Substitutions in an antibody Fv against glycine cleavage system H protein 2

Target, bacterial glycine cleavage system H protein 2: MSNIPAELRFAESHEWARLEADGTVTVGISDHAQEALGDVVFVELPEIGKVFAAGDVAGVVESVKAASDIYSPVAGEVVEVNEALGDSPESLNSEPYSAWIFKVKPASAEADLAKLLDAAGYKGAIGE

Starting Fv, with heavy (H:) and light (L:) chains each numbered sequentially: VH: QVQLVQSGAEVKKPGASVKVSCKASGYTFTSHDMHWVRQAPGQGLEWMGYIHLSRGRTKYNEKFRGKATMTSDTSASTAYMELSSLRSDDTAVYYCARAAPGTAYLPYWGQGTTVTVSS VL: DIVMTQSPSTLSASVGDRVTITCKASQDISNELAWYQQKPGKAPKLLISDATSLQSGVPSRFSGSGSGTEFTLTISSLQPDDFATYFCQQALELPTTFGQGTKLEIK

The predicted pose of the binder on its target:
Amino acid sequence: MSNIPAELRFAESHEWARLEADGTVTVGISDHAQEALGDVVFVELPEIGKVFAAGDVAGVVESVKAASDIYSPVAGEVVEVNEALGDSPESLNSEPYSAWIFKVKPASAEADLAKLLDAAGYKGAIGE
Amino acid sequence: QVQLVQSGAEVKKPGASVKVSCKASGYTFTSHDMHWVRQAPGQGLEWMGYIHLSRGRTKYNEKFRGKATMTSDTSASTAYMELSSLRSDDTAVYYCARAAPGTAYLPYWGQGTTVTVSS
Amino acid sequence: DIVMTQSPSTLSASVGDRVTITCKASQDISNELAWYQQKPGKAPKLLISDATSLQSGVPSRFSGSGSGTEFTLTISSLQPDDFATYFCQQALELPTTFGQGTKLEIK
Repeated sequence: MSNIPAELRFAESHEWARLEADGTVTVGISDHAQEALGDVVFVELPEIGKVFAAGDVAGVVESVKAASDIYSPVAGEVVEVNEALGDSPESLNSEPYSAWIFKVKPASAEADLAKLLDAAGYKGAIGE
Repeated sequence: QVQLVQSGAEVKKPGASVKVSCKASGYTFTSHDMHWVRQAPGQGLEWMGYIHLSRGRTKYNEKFRGKATMTSDTSASTAYMELSSLRSDDTAVYYCARAAPGTAYLPYWGQGTTVTVSS
Repeated sequence: DIVMTQSPSTLSASVGDRVTITCKASQDISNELAWYQQKPGKAPKLLISDATSLQSGVPSRFSGSGSGTEFTLTISSLQPDDFATYFCQQALELPTTFGQGTKLEIK
């Protein structure tokens, strides 16, 4: 059974999004995603200042068996990246909901987040 | 309908290079990894590596590091594999294959390109 | 690298026979195993992924079983179209590796 925090929103591509008090959106990958990937060996982070549309490729997670794109769940500008993933990419496996990947200053956070799955919808999407 | 169409057979002399192409259609080219697999005459299958097409990142089987170079042209929906410094034991059929997302399973294959290296 | 060993190397059988091909992994690969069929001059065709999951369009006479280190491909009633070479593949980790193949021949 995958851990699915009730306060997060989820893309069907398995990114989670959290709206922060300062209005930024923090993005990572779900527990289900890290389990399906296997051991993560490398993360390609987006560049600070890059502007995404919702659904744009923001980065790549490479595991022992495959590479997978990380999509931005919301439109906006990258304002922060988690540089610790350069040294410790396995944090995505051990602490998927603490090991955030990047933060976006969103163009329309509420509209974009409303299109994402809540925890119950995501549980259904992964077959649980 | 997913299709992978490879370039035609090649005959090369030792020391030459060859560049095999793999044109994809029927899907969004950058949404899947493109793998390369070789099969020497009468032999089994040997994985050579892949290219992650959205970002152009490559992963090589260590056996082929420095021998194979995998590239792509996104505007042409075409993946390439170049083999350098050809030797007679590079004679094989070379396949491109599209992986299922997030896996190394290969549901779609090109028809193969025969490369023959002889003096 | 994870070594995949198939048995037998060659199998002779008649139309209508039930045949079994075995694949052994050098370490636990959970269920991350595929089976491919290859006919002379053709690319391999994926039959089964995740040890047991039949690919779309593959006849139901094909089935897969096993987990961990030992896996089997079964053809319940052999048809003329089934004479080919069969490969297993571990997809747990790169380099993804294939068994050496089992040639299924008409008796």

All structures and binding outcomes here are computed, and none has been tested by experiment.

1. What does H:T103M do in CDR-H3, where threonine only grazes target K65 and A66? Prediction: The mutant comes out behind the starting sequence, which remains the parent. Methionine grazes the same residues, while H:Y50 stops packing against target A67 and H:R55 loses its hydrogen bond to the target A58 backbone. The longer side chain may shift the fit.

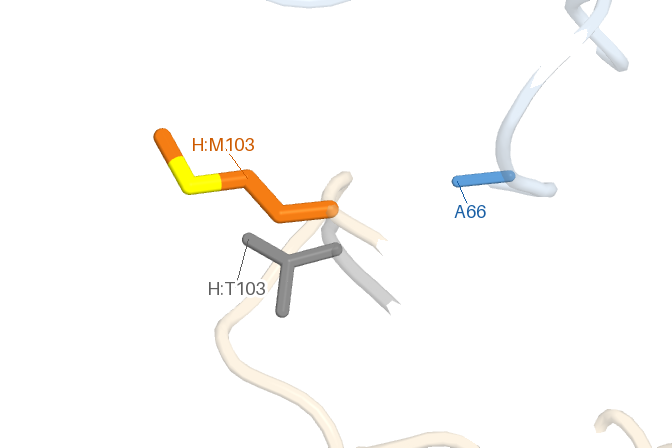
H:T103M beside target A66, with the old side chain gray, the new one orange and the target blue. These views use one predicted model apiece and draw its polar contacts as dashes; the text goes by what most predictions agree on, which may be fewer bonds.

2. L:E32 in CDR-L1 forms a salt bridge with target K65, so how does L:E32D fare? Prediction: This is a predicted loss. Aspartate hardly reaches the lysine, and H:R55 no longer packs against target E44. The charge is the same, but the side chain is probably too short for the bridge.

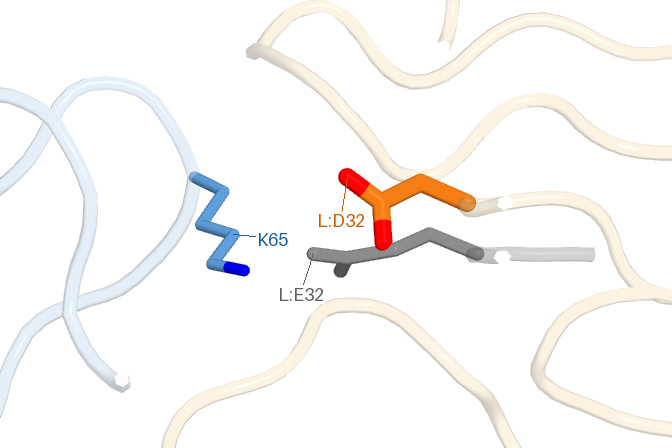
L:E32D with target K65.

3. What follows from H:P101H, at a CDR-H3 proline with no consistent target contact? Prediction: Predicted binding is stronger, and this mutant becomes the parent sequence. Histidine brushes target S68, and H:Y50 gains packing against target A66, though H:R55 loses its hydrogen bond to the target A58 backbone. Removing proline's backbone constraint may let the loop settle differently.

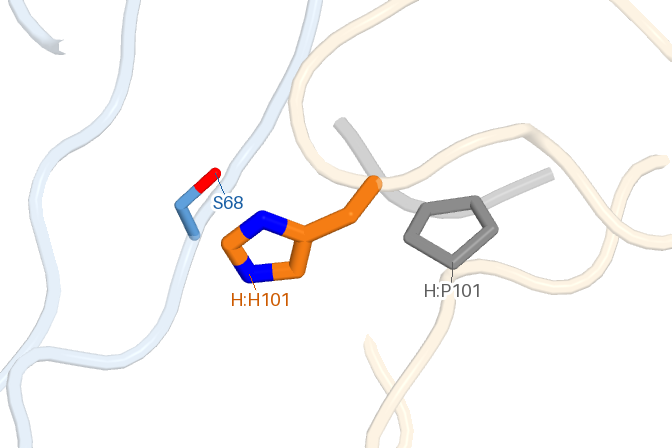
H:P101H with target S68.

4. How does H:T103V affect a position in light contact with target A66? Prediction: The mutant falls far behind the parent sequence. No reliable bound arrangement emerges, so contacts cannot explain the result. Since both valine and methionine lack threonine's hydroxyl, that group may help shape the loop.

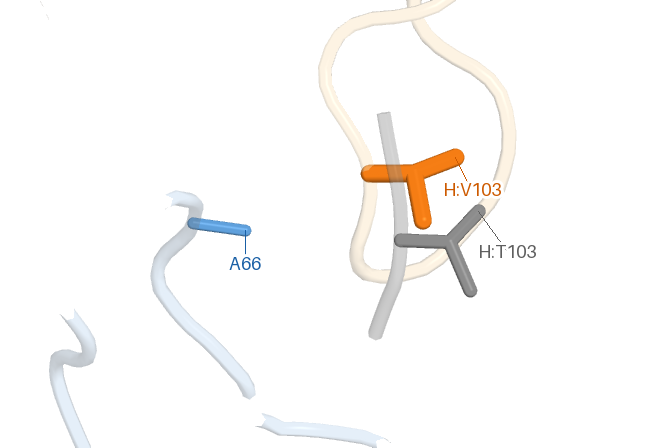
H:T103V with target A66.

5. What about L:L94E in CDR-L3, where leucine packs against target K65 and shares a backbone-to-backbone hydrogen bond with target V64? Prediction: The predicted loss is large, and the complex cannot be modeled with confidence. Although glutamate could in principle pair with lysine, this site may need a nonpolar group against the lysine's hydrocarbon stem.

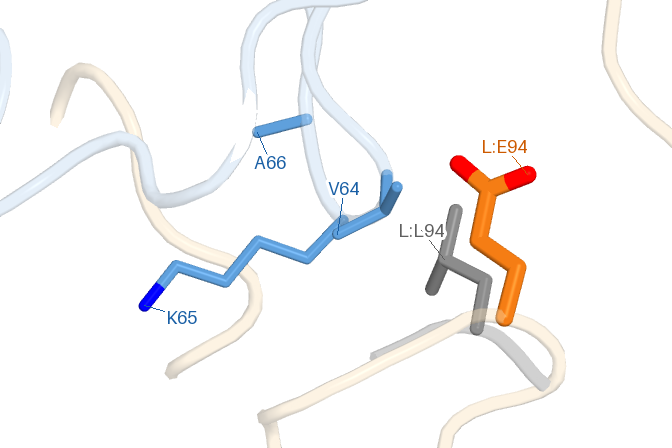
L:L94E with target V64, K65 and A66.

6. H:D33 in CDR-H1 hydrogen-bonds to the backbone of target A67; what happens with H:D33N? Prediction: A large predicted gain makes this the new parent sequence. Asparagine keeps the bond, and H:H52 stops packing against target S68, so the contacts do not explain the gain. A neutral amide may be easier to bury than a carboxylate, particularly against an acidic target.

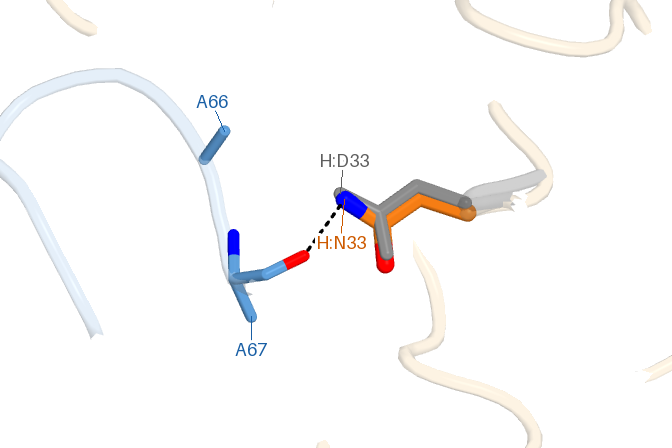
H:D33N with target A66 and A67.

7. What does H:H52L change in CDR-H2, where histidine lies against target V60 and A67 and hydrogen-bonds to target D69? Prediction: Predicted binding is weaker. Leucine preserves the packing but cannot make the hydrogen bond, and H:R55 loses its packing against target V60. Nonpolar contact alone seems insufficient here.

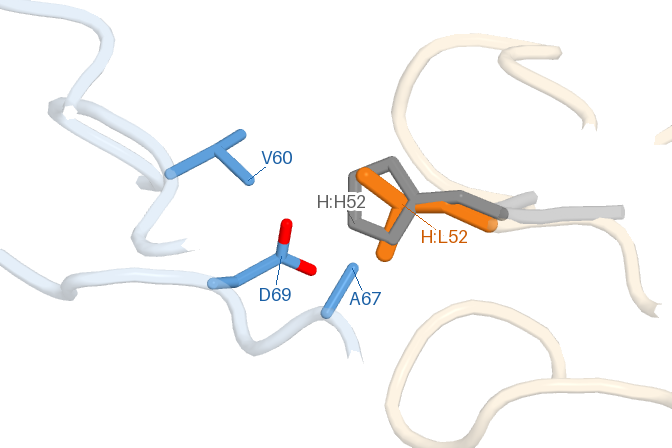
H:H52L with target V60, A67 and D69.

8. How does H:Y50K fare, replacing a CDR-H2 tyrosine that covers target A66 and A67 and hydrogen-bonds to the latter's backbone? Prediction: It comes out behind the parent sequence. Lysine only skims the alanines, and the hydrogen bond disappears. A broad ring probably suits these small strand residues better than a flexible, charged chain.

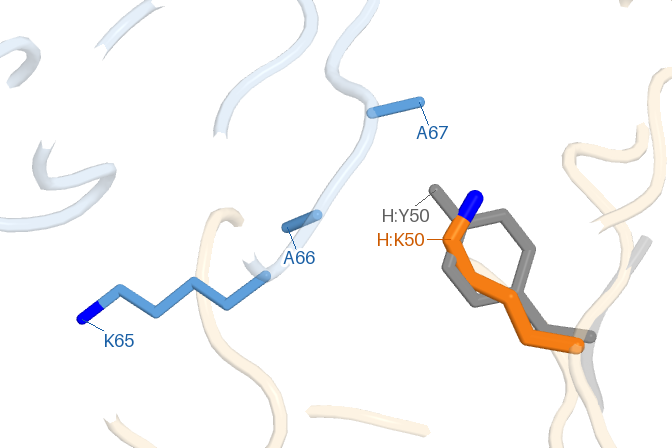
H:Y50K with target K65, A66 and A67.

9. What comes of L:L92Y, at a CDR-L3 leucine in marginal contact with target V64 and K65? Prediction: Predicted binding is essentially unchanged, and the parent sequence keeps leucine. Tyrosine makes equally faint contact, suggesting that this position lies at the edge of the interface.

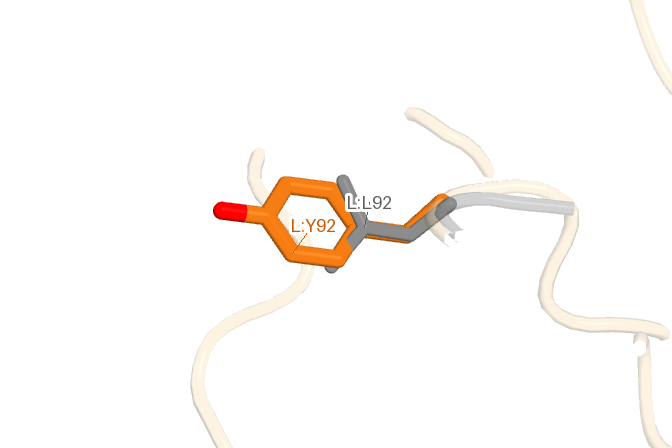
L:L92Y, with no target residue near enough to be drawn.

10. H:G102 in CDR-H3 lightly touches target A36, L37, K65, A66 and S68, so what does H:G102F do? Prediction: The mutant comes out ahead and is carried forward as the parent sequence. Phenylalanine packs against target H14, A33, A36, L37 and S68. Its ring probably fills a largely nonpolar space between helix and strands that glycine leaves empty.

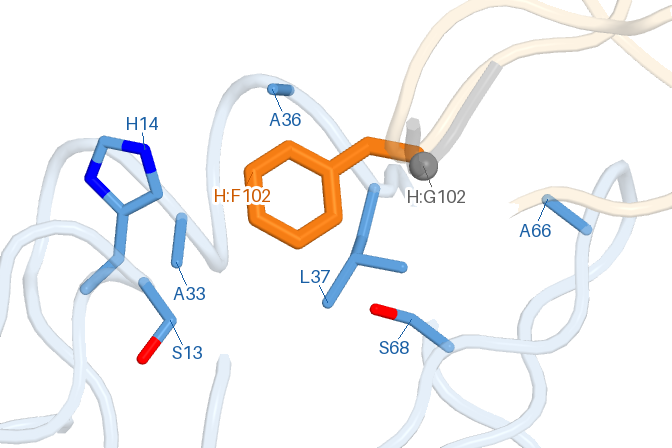
H:G102F with target S13, H14, A33, A36, L37, A66 and S68.

11. With H:F102 in place, how does H:H52L compare with histidine, which still contacts target V60, A67 and D69? Prediction: It is again a predicted loss. Leucine packs against target V60 and A67 without bonding to D69. No other contact changes this time, which points more directly to the missing hydrogen bond.

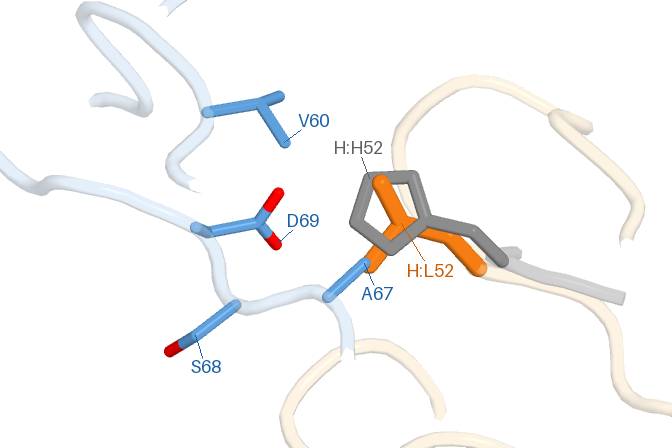
H:H52L with target V60, A67, S68 and D69.

12. What if H:H52T puts a small polar residue in place of that histidine, next to target V60, A67 and D69? Prediction: Predicted binding is much weaker. Threonine retains only a glancing contact with target A67, although the H:S31 backbone gains a hydrogen bond to target Y71. It appears too short to supply either histidine's packing or its hydrogen bond.

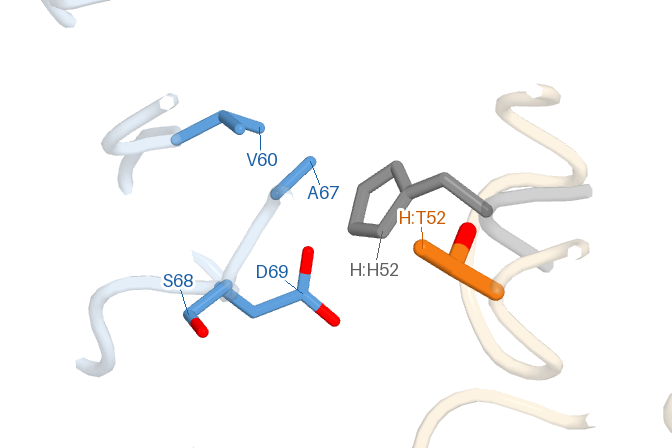
H:H52T with target V60, A67, S68 and D69.

13. And H:H52M, which offers target V60, A67 and D69 a flexible chain instead of the ring? Prediction: The mutant finishes far behind the parent sequence. Methionine packs against target V60, A67, S68 and D69, and H:R55 gains a salt bridge to target D69. However, histidine's hydrogen bond is gone and H:Y50 loses its packing against target A67, which may outweigh the additions.

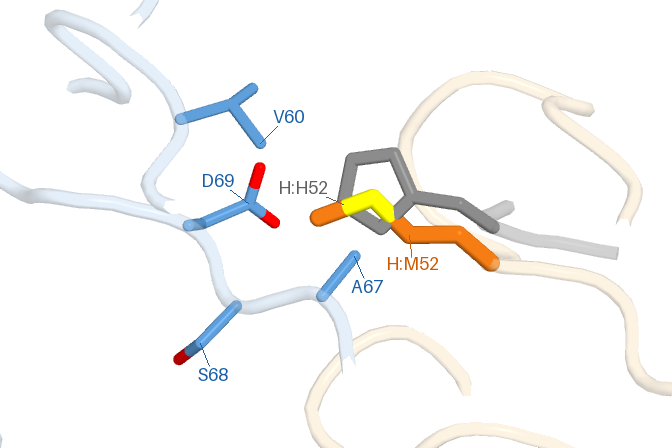
H:H52M with target V60, A67, S68 and D69.

14. What is the effect of H:F102W, where phenylalanine rests against target H14, A33, A36, L37 and S68? Prediction: The substitution brings a predicted loss, so phenylalanine stays. Tryptophan packs against target H14, H32, A33, A36 and L37 and hydrogen-bonds to target S68. These contacts do not account for the loss, though the larger ring may fit with some strain.

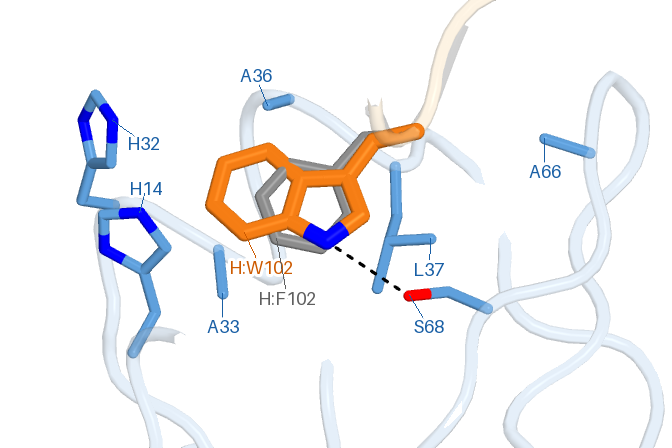
H:F102W with target H14, H32, A33, A36, L37, A66 and S68.

15. H:R55 in CDR-H2 forms a salt bridge with target E44 and leans on target V60; how does H:R55Y fare? Prediction: It comes out behind. Tyrosine packs against target E44, V57 and V60, but the salt bridge is lost. Pairing with the glutamate's charge probably matters more than the extra packing.

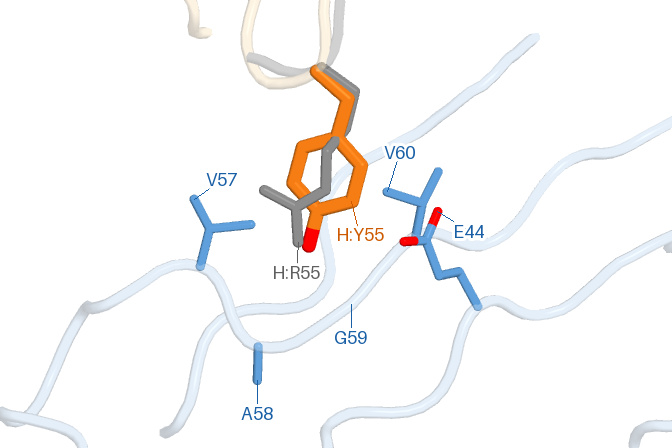
H:R55Y with target E44, V57, A58, G59 and V60.

16. What does L:E32Y do at the glutamate that pairs with target K65? Prediction: Predicted binding is weaker than for the parent sequence. Tyrosine hydrogen-bonds to the backbone of target E35, and the L:A91 backbone gains a hydrogen bond to target K65. These neutral bonds apparently cannot replace the salt bridge, which the aspartate mutant also lacks.

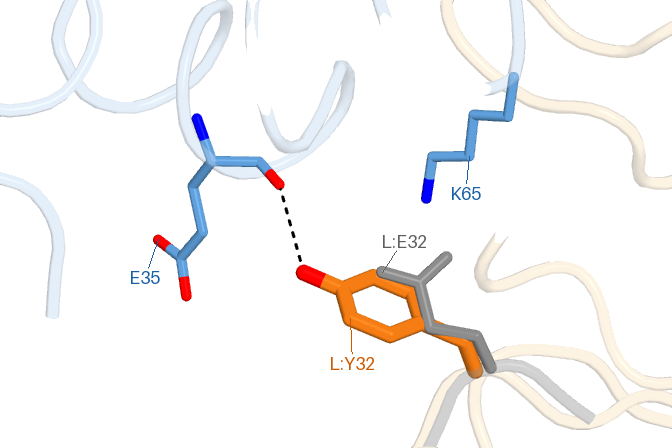
L:E32Y with target E35 and K65.

The best design overall carries H:D33N/H:P101H/H:G102F and comes out far ahead of the start in the prediction, with a confidently modeled interface.

Its sequence: VH: QVQLVQSGAEVKKPGASVKVSCKASGYTFTSHNMHWVRQAPGQGLEWMGYIHLSRGRTKYNEKFRGKATMTSDTSASTAYMELSSLRSDDTAVYYCARAAHFTAYLPYWGQGTTVTVSS VL: DIVMTQSPSTLSASVGDRVTITCKASQDISNELAWYQQKPGKAPKLLISDATSLQSGVPSRFSGSGSGTEFTLTISSLQPDDFATYFCQQALELPTTFGQGTKLEIK

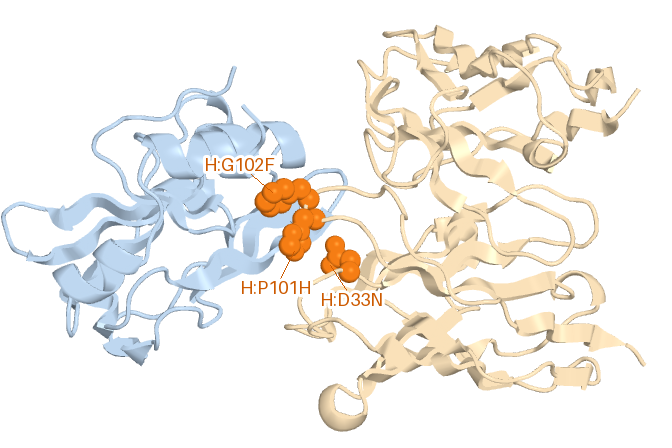
The whole final complex, with the target pale blue, the binder pale orange and the side chains that differ from the start as orange spheres.

What does this target want from a binder? The predictions favor close packing and hydrogen bonds along the target strand from A66 to D69. That means a neutral amide at H:N33 and an aromatic ring at H:Y50, with both residues bonding to the target A67 backbone. It also means histidine at H:52, which packs while bonding to target D69. In CDR-H3, they favor histidine over proline at H:101, threonine at H:103, and phenylalanine over glycine or tryptophan at H:102, facing target A33, A36 and L37.

Around this core, the predictions favor complementary charges with enough reach, namely H:R55 for target E44 and L:E32 for target K65, along with nonpolar L:L94 against that lysine. The final model also pairs H:R57 with target E44 and E62, H:K59 with target E62, H:S54 with target D69 and L:E93 with target V64, though no mutant probes these positions.

The predictions disfavor breaking the tested salt bridges, putting lysine at H:50 or glutamate at L:94, and trading a well-placed polar bond for packing alone.